# Mutating a nanobody against a methylated-DNA methyltransferase

The target is a bacterial methylated-DNA--[protein]-cysteine S-methyltransferase.

Target sequence: MNFKEKVIKIVKAIPKGKVLSYGQVASLAGFPRGARHVGGVLMTESEKFKLPWHRVINAQGGLSTYRLGFASLQKRKLQKEGLKFNQKEKIKLKEYTWEPSASFLTKIGFSDEEALKELERQNT

Starting nanobody, numbered sequentially along the chain: QVQLVESGGGLVQAGGSLRLSCAASGSISNILWVGWYRQAPGKQRELVATILGDGYTLYADSVKGRFTISRDNAKNTVYLQMNSLKPEDTAVYYCRHVVAGPVGNISYWGQGTQVTVSS

Predicted structure:
């Protein structure tokens, strides 16, 4: 699976009421510095694959500033899923970040090495 | 609360086999996963094999097909069967139990057991 295919599968699988940051998606997809590339994939592929792009947020727990005019829609979608924003329009990442299981990652085509890296990341 | 004792290390010739054991003292509940790590001199410690709570196993590419992790719940022991050993497998091997705690995950580590593979 290439990076774009991994991003699509990861984002599609983010559960209702959970989120990932762009950097977390990039790291899971095997390119930890690829947060900008994740944004590009979501911009081009979200409508085609009906991706829950609203569940991908910035590293500070905030709405994406690169999607002017979409921040209000993203917030409303996340609030409808039960996420609570503070006065600075940020969520508590530790409360809402999705942690995929190692078995899930291997089932969708990730290597054992990739799944082991995620287990370690979740337990640092 | 939990004490881990590794055993089974030693000196073996290349191509040989060893079985490492990680015995846990006391009652352990809520184990999320158990991993075997190794650390060679001058290198960073690396995770080489993992068994999850449901029995699913994962291996680093460097050991896949040669090492097998397993668990005996009745003995509270996790094993690492190491076959076709190579000199590059020489390291101190550590077991790690990752357990669900009330605030977050808790890790328990063994003291390590030396494995030396001669050419």
């Amino acid at each position: 699976m290439n990076f774009k295919e991994k991003v699509i599968k990861i984002v599609k699988a983010i559960p209702k009421g959970k989120v990932l940051s762009y950097g977390q998606v990039a790291s899971l997809a095997g390119f930890p510095r690829g947060a900008r590339h994740v944004g590009g994939v979501l911009m081009t592929e979200s409508e085609k694959f009906k991706l829950p792009w609203h569940r991908v947020i910035n590293a500070q727990g905030g709405l994406s500033t690169y999607r002017l005019g979409f921040a209000s829609l993203q917030k409303r979608k996340l609030q409808k899923e039960g996420l609570k924003f503070n006065q600075k329009e940020k969520i508590k990442l530790k409360e809402y970040t999705w942690e995929p299981s190692a078995s899930f990652l291997t089932k969708i085509g990730f290597s054992d090495e990739e799944a082991l890296k995620e287990l370690e990341r979740q337990n640092t | 609360q939990v004490q881990l004792v590794e055993s089974g290390g030693g000196l073996v010739q290349a191509g040989g086999s060893l079985r490492l054991s990680c015995a846990a003292s006391g009652s352990i509940s809520n184990i999320l996963w158990v991993g075997w790590y190794r650390q060679a001199p001058g290198k960073q410690r690396e995770l080489v094999a993992t068994i999850l709570g449901d029995g699913y196993t994962l291996y680093a590419d460097s050991v896949k097909g040669r090492f097998t992790i397993s668990r005996d719940n009745a003995k509270n022991t996790v094993y690492l069967q190491m076959n076709s050993l190579k000199p590059e497998d020489t390291a101190v091997y550590y077991c790690r139990h990752v357990v669900a705690g009330p605030v977050g995950n808790i890790s328990y580590w063994g003291q390590g057991t030396q494995v030396t593979v001669s050419s």

Every structure and binding outcome here comes from computation, not measurement.

## Step 1: T50→A, L58→G, N105→L

Q: Binder T50 grazes target L116 and L119, binder L58 packs against target D112, A115 and L116, and binder N105 hydrogen-bonds to target N123. Do these mutations send predicted binding up, down or flat against the reference, the best design so far?

A: Down. No reliable pose emerges. Lost packing or a lost hydrogen bond could be responsible, but the mutations cannot be separated.

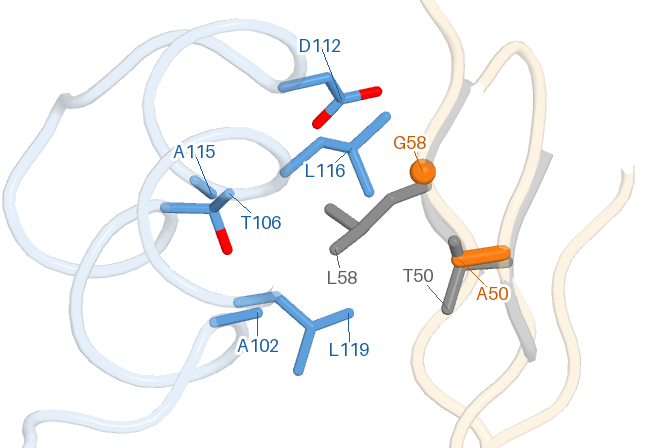
Binder L58→G and T50→A near target A115, L116 and L119, with old side chains gray, new ones orange and target residues blue. Throughout, dashed lines are the polar contacts of just the one model drawn; the discussion ignores those that don't recur across predictions.

## Step 2: G104→R

Q: Binder G104, in CDR3, has no stable target contact. Could arginine boost predicted affinity?

A: No, it likely stays level. The arginine only brushes target T124, apparently too little to matter. We keep the reference.

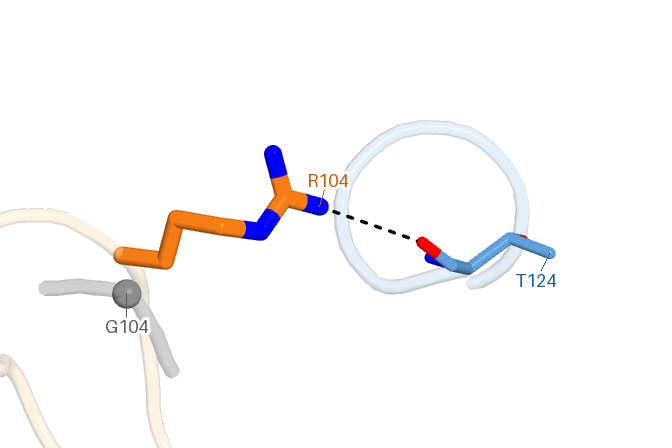
Binder G104→R beside target T124.

## Step 3: L58→I

Q: Binder L58, in CDR2, rests on target D112, A115 and L116. True or false: its isoleucine variant and the reference are predicted to bind about equally?

A: False; the variant is predicted to bind worse, and its pose is uncertain. Isoleucine is equally greasy but branches nearer the backbone, so shape probably matters on this helical surface.

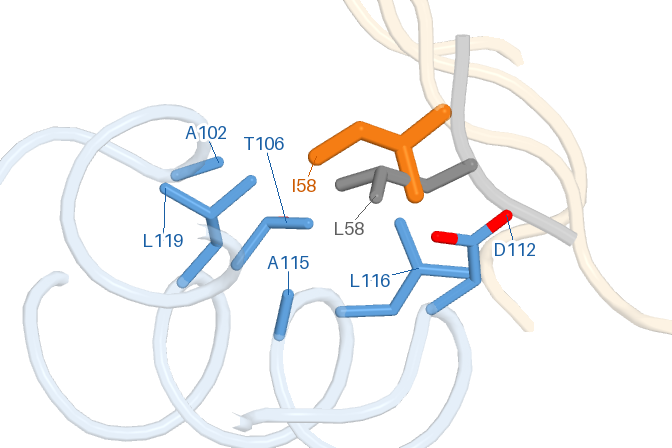
Binder L58→I near target D112, A115 and L116.

## Step 4: W33→T

Q: Binder W33, in CDR1, lies against target L119 and N123. With threonine, is predicted binding up, down or flat?

A: Down, with no dependable pose. A small polar side chain probably cannot cover target L119 as the broad indole ring does.

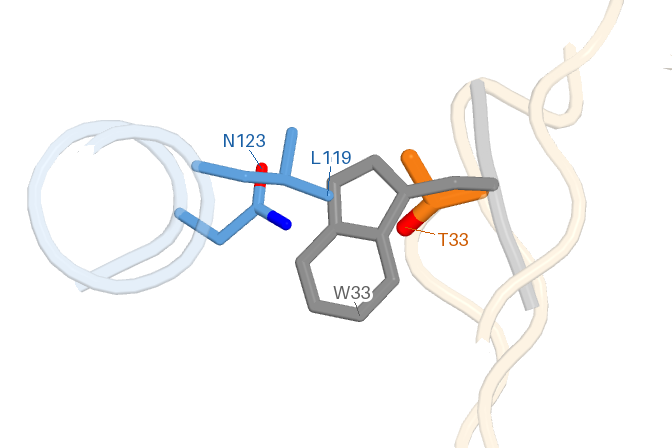
Binder W33→T near target L119 and N123.

## Step 5: L52→I, Y59→L, R96→K

Q: Binder L52 skims target A102, S103 and L119. Binder Y59 makes a backbone hydrogen bond to target D112, and binder R96 bonds to the backbone of target N123. Could these mutations strengthen predicted binding?

A: No, they likely reduce it sharply, leaving the pose unresolved. Lysine may lack arginine's reach, but any of the three could be at fault.

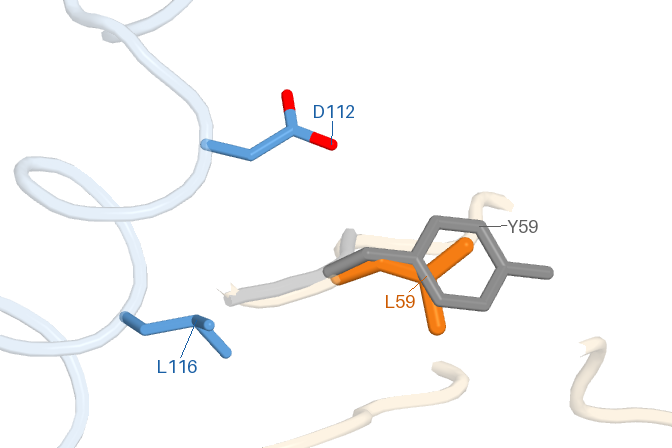
Binder Y59→L near target D112 and L116.

## Step 6: L32→K

Q: Binder L32, in CDR1, makes no lasting target contact. True or false: lysine leaves predicted binding about the same?

A: False; the variant is predicted to bind better. K32 forms a salt bridge with E99 in a target loop, probably turning an idle position into a useful charge pair. This becomes the reference.

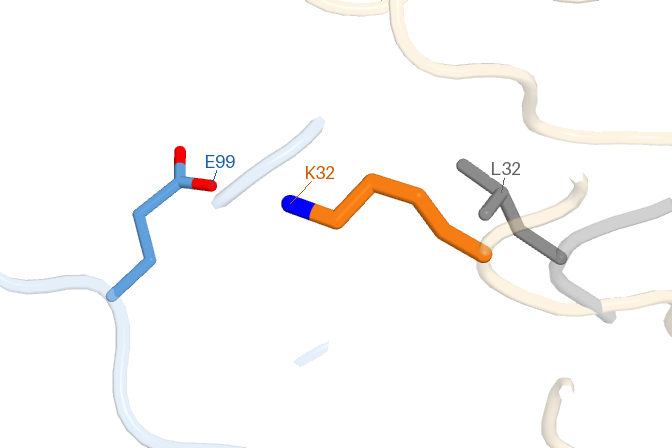
Binder L32→K beside target E99.

## Step 7: Y56→T, L58→D, Y59→M

Q: Binder Y56 packs on target S103 and T106, hydrogen-bonding to the latter. Binder L58 covers target A102, D112, A115 and L116, and the backbone of binder Y59 bonds to target D112. Is predicted binding up, down or flat with all three replaced?

A: Far down, without a trustworthy pose. Aspartate at 58 is a plausible suspect, bringing negative charge to a largely nonpolar patch beside target D112, though it is not tested alone.

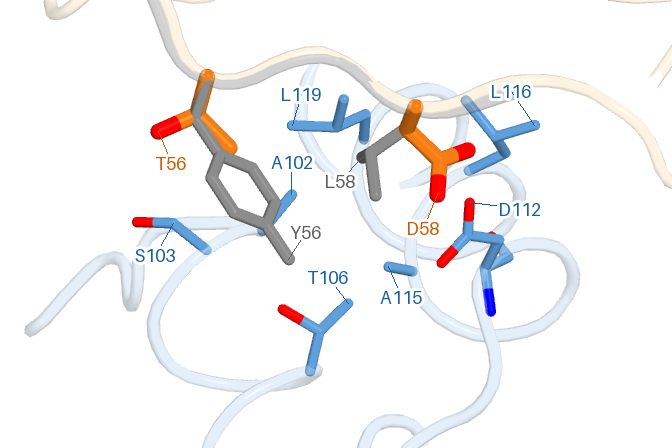
Binder L58→D and Y56→T near target S103, T106, D112 and L116, with the variant laid onto the earlier design's pose.

## Step 8: T50→S

Q: Binder T50, in CDR2, now packs against target L116. Could serine raise predicted affinity?

A: No, it likely holds steady. Serine lightly touches target L116 and L119, suggesting that threonine's extra methyl contributes little. The reference keeps T50.

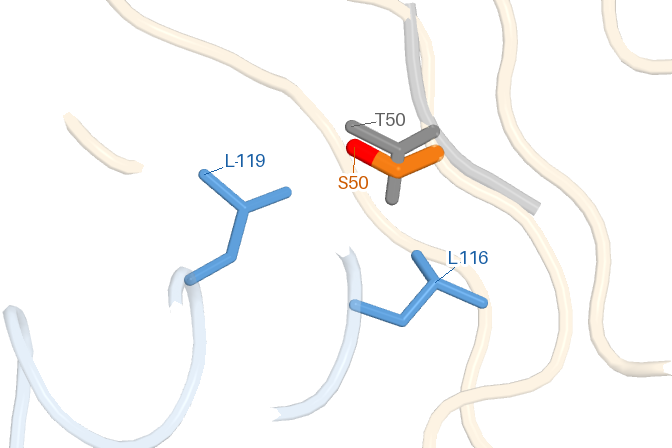
Binder T50→S near target L116 and L119.

## Step 9: L52→D

Q: Binder L52, in CDR2, sits against target A102. True or false: the aspartate variant is predicted to bind about as well as the reference?

A: False; it is predicted to bind far better and becomes the reference. D52 only grazes target S101 and A102, while binder R96 gains a salt bridge with target E120. Aspartate may suit the start of this target helix, where backbone NH groups favor negative charge, but its light contacts do not explain so large a gain.

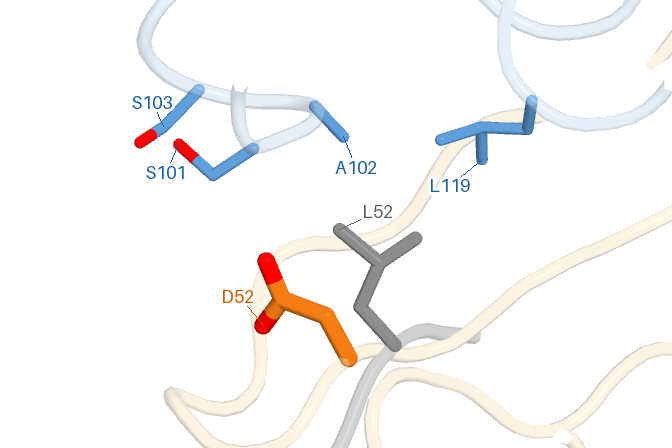
Binder L52→D near target S101, A102 and S103.

## Step 10: L58→W, P102→R, N105→I

Q: Binder L58 covers target A102, D112, A115 and L116. In CDR3, P102 has no steady contact, and N105 hydrogen-bonds to target E99 and N123. Do the mutations move predicted binding up, down or flat?

A: Down, and the nanobody docks differently. W58 meets target S103, T106 and K107, I105 meets target L116, L119 and E120, and R102 stays free. Tryptophan may not fit leucine's site, though losing the N105 bonds could also matter.

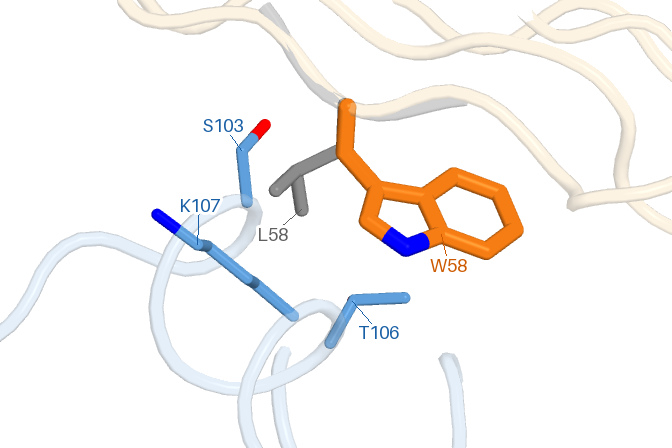
Binder L58→W near target S103, T106 and K107, with the old binder laid onto the new pose.

## Step 11: S29→T, P102→R, V103→T

Q: Binder S29 and P102 have no stable target contacts, while binder V103 packs on target E95. Could these mutations improve predicted binding?

A: No, it likely stays level. T29 and R102 remain unengaged, and T103 just brushes target E95. These positions seem peripheral, and the reference stands.

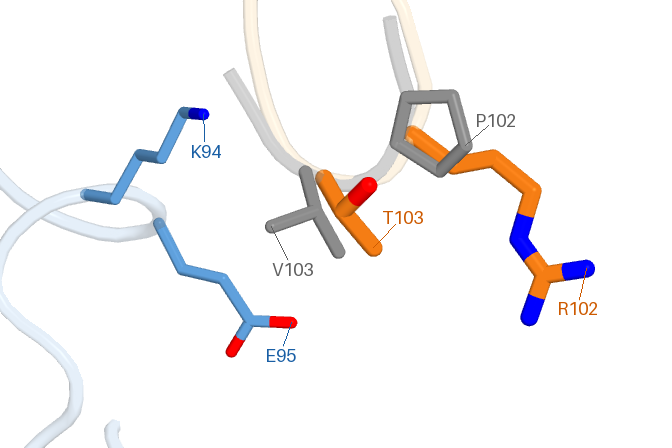
Binder V103→T and P102→R, shown with target K94 and E95.

## Step 12: G53→S, Y56→T, P102→R

Q: Binder G53 and P102 lack steady contacts. Binder Y56 packs on target A102, S103 and T106 and hydrogen-bonds to T106. True or false: this variant matches the reference in predicted binding?

A: False; it is predicted to bind better, and all three mutations carry forward. T56 packs on target A102 and S103, while S53 and R102 stay unengaged. Binder D52 gains a hydrogen bond to the backbone of target S103, and binder D54 also bonds to that serine. Binder R96 loses its bond to target N123. CDR2 may settle more snugly, but no single mutation can claim the credit.

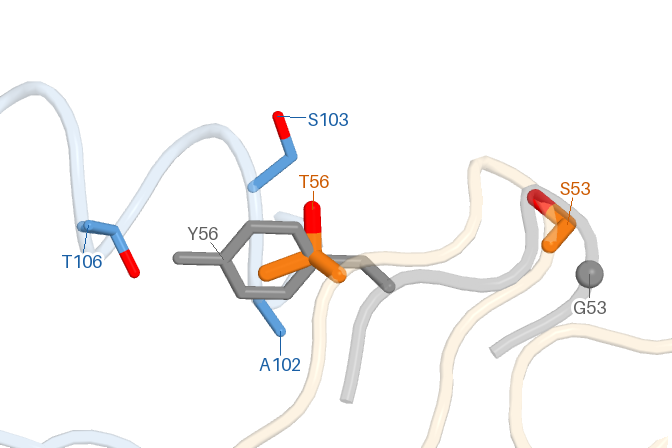
Binder Y56→T and G53→S near target A102, S103 and T106.

## Step 13: L58→R

Q: Binder L58 still lies on target A102, D112, A115 and L116. Does arginine take predicted binding up, down or flat?

A: Far down. Yet R58 keeps that packing, hydrogen-bonds to target T106 and the A102 backbone, and forms a salt bridge with target D112. The contacts do not explain the drop; perhaps burying a bulky charged group costs more than they repay.

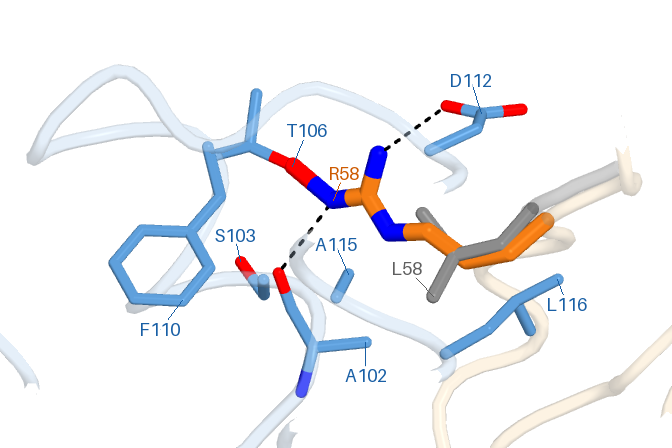
Binder L58→R near target A102, T106, D112 and L116.

## Step 14: D52→N, D54→R, Y59→K

Q: Binder D52 packs on target A102, both D52 and D54 hydrogen-bond to target S103, and the backbone of binder Y59 bonds to target D112. Could these mutations boost predicted affinity?

A: No, they likely weaken it greatly. N52 still bonds to target S103 and K59 keeps the backbone bond, but R54 only grazes the serine. Removing both negative charges from this helix start may be the cause, though nothing isolates it.

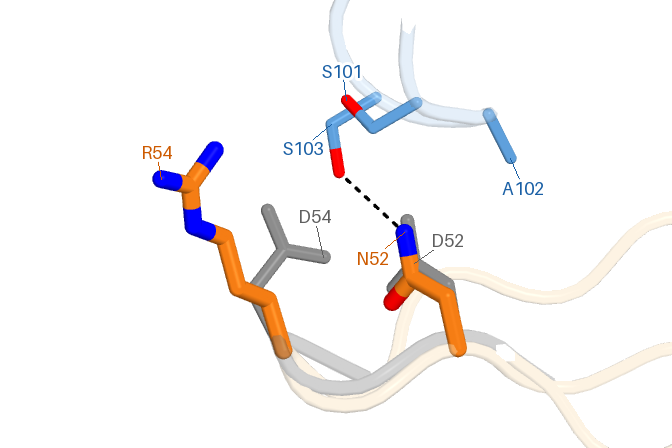
Binder D52→N and D54→R near target S101, A102 and S103.

## Step 15: V34→Q, V99→A, G104→R

Q: Binder V34, in CDR1, and V99 and G104, in CDR3, make no steady target contacts. True or false: the variant and the reference are predicted to bind about equally?

A: True, about equally. None of the new side chains engages the target. Binder V103 loses its packing on target E95, which again looks dispensable. We keep the reference.

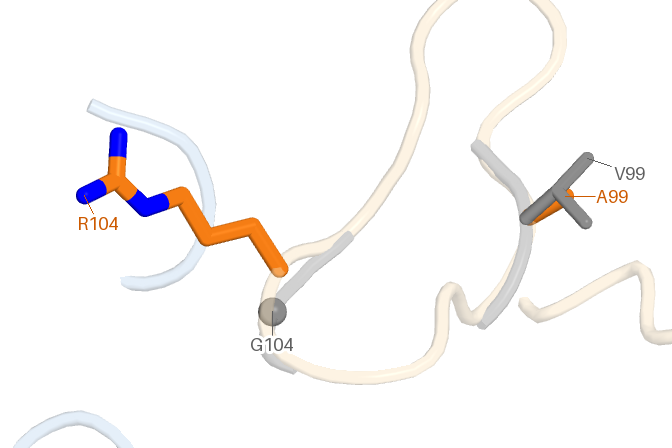
Binder G104→R and V99→A, with no target residue close enough to draw.

## Step 16: D52→F

Q: Binder D52 rests on target A102 and bonds to the backbone of target S103. With phenylalanine, is predicted binding up, down or flat?

A: Far down. F52 packs on target A102 and L119, binder R96 regains its bond to target N123, and binder V103 meets target K94. However, binder D52, D54 and T56 no longer hold target S103, and binder T50 leaves target L119. The ring cannot replace aspartate's hydrogen bond and probably crowds its neighbors away.

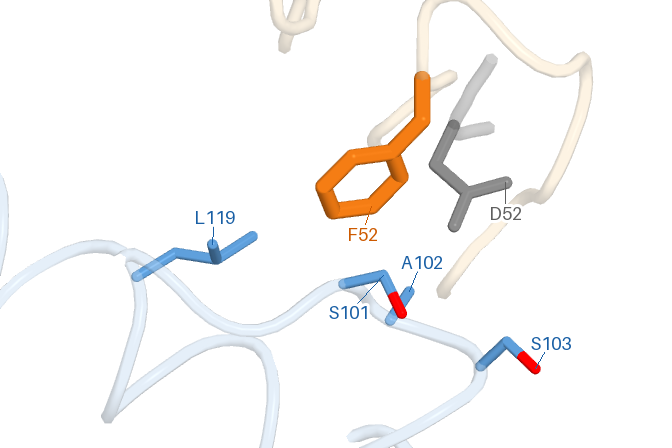
Binder D52→F near target A102, S103 and L119.

## Step 17: L58→Y

Q: Binder L58 packs against target A102, D112, A115 and L116. Could tyrosine increase predicted affinity?

A: No, it likely falls steeply. The pose shifts, putting Y58 on target S103, T106 and K107, as with tryptophan. Binder L47, T50 and D54 lose contacts with target E120, L119 and S103, respectively. An aromatic ring seems too large for leucine's site.

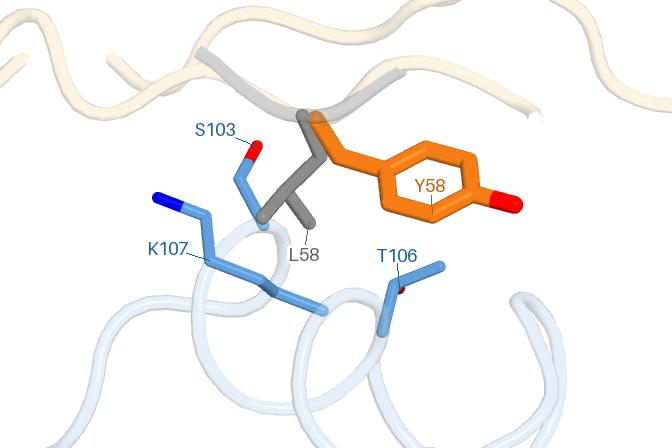
Binder L58→Y near target S103, T106 and K107, with the old binder laid onto the new pose.

## The final design

The best design comes from step 12 and carries L32→K, L52→D, G53→S, Y56→T and P102→R. It is predicted to bind far better than the start, with a confidently modelled interface.

Final sequence: QVQLVESGGGLVQAGGSLRLSCAASGSISNIKWVGWYRQAPGKQRELVATIDSDGTTLYADSVKGRFTISRDNAKNTVYLQMNSLKPEDTAVYYCRHVVAGRVGNISYWGQGTQVTVSS

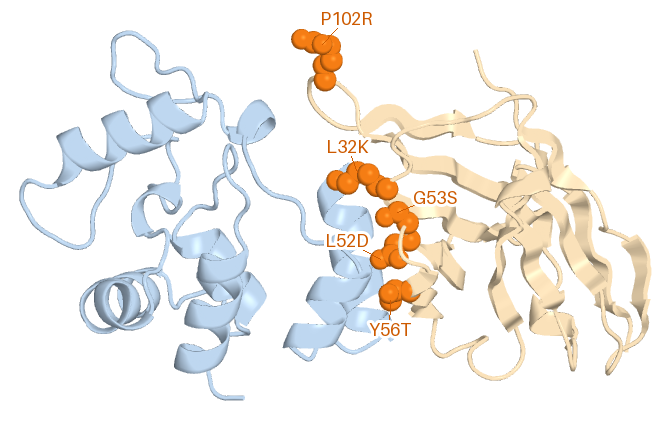
The final complex, with the target pale blue, the binder pale orange and side chains that differ from the start as orange spheres.

## What this target wants

The predictions favor a fitted nonpolar center. Binder L58 covers target A102, A115 and L116, and every variant replacing it fares worse. Binder W33 supplies a broad ring over target L119, with L47 and T50 packing nearby.

Around that center, they favor complementary polar groups: lysine at binder 32 for target E99, and aspartate at 52, supported by D54 and a compact T56, for target A102 and S103. The modelled interface also pairs binder R96 and Y37 with target E120, K64 and the Y59 backbone with target D112, and N105 with target E99 and N123, though these are not tested singly.

The predictions argue against replacing L58, shrinking W33 or putting a bulky hydrophobe at 52. Mutations at binder 29, 34, 99, 103 and 104 appear to offer little, and extra contacts alone do not guarantee better predicted binding.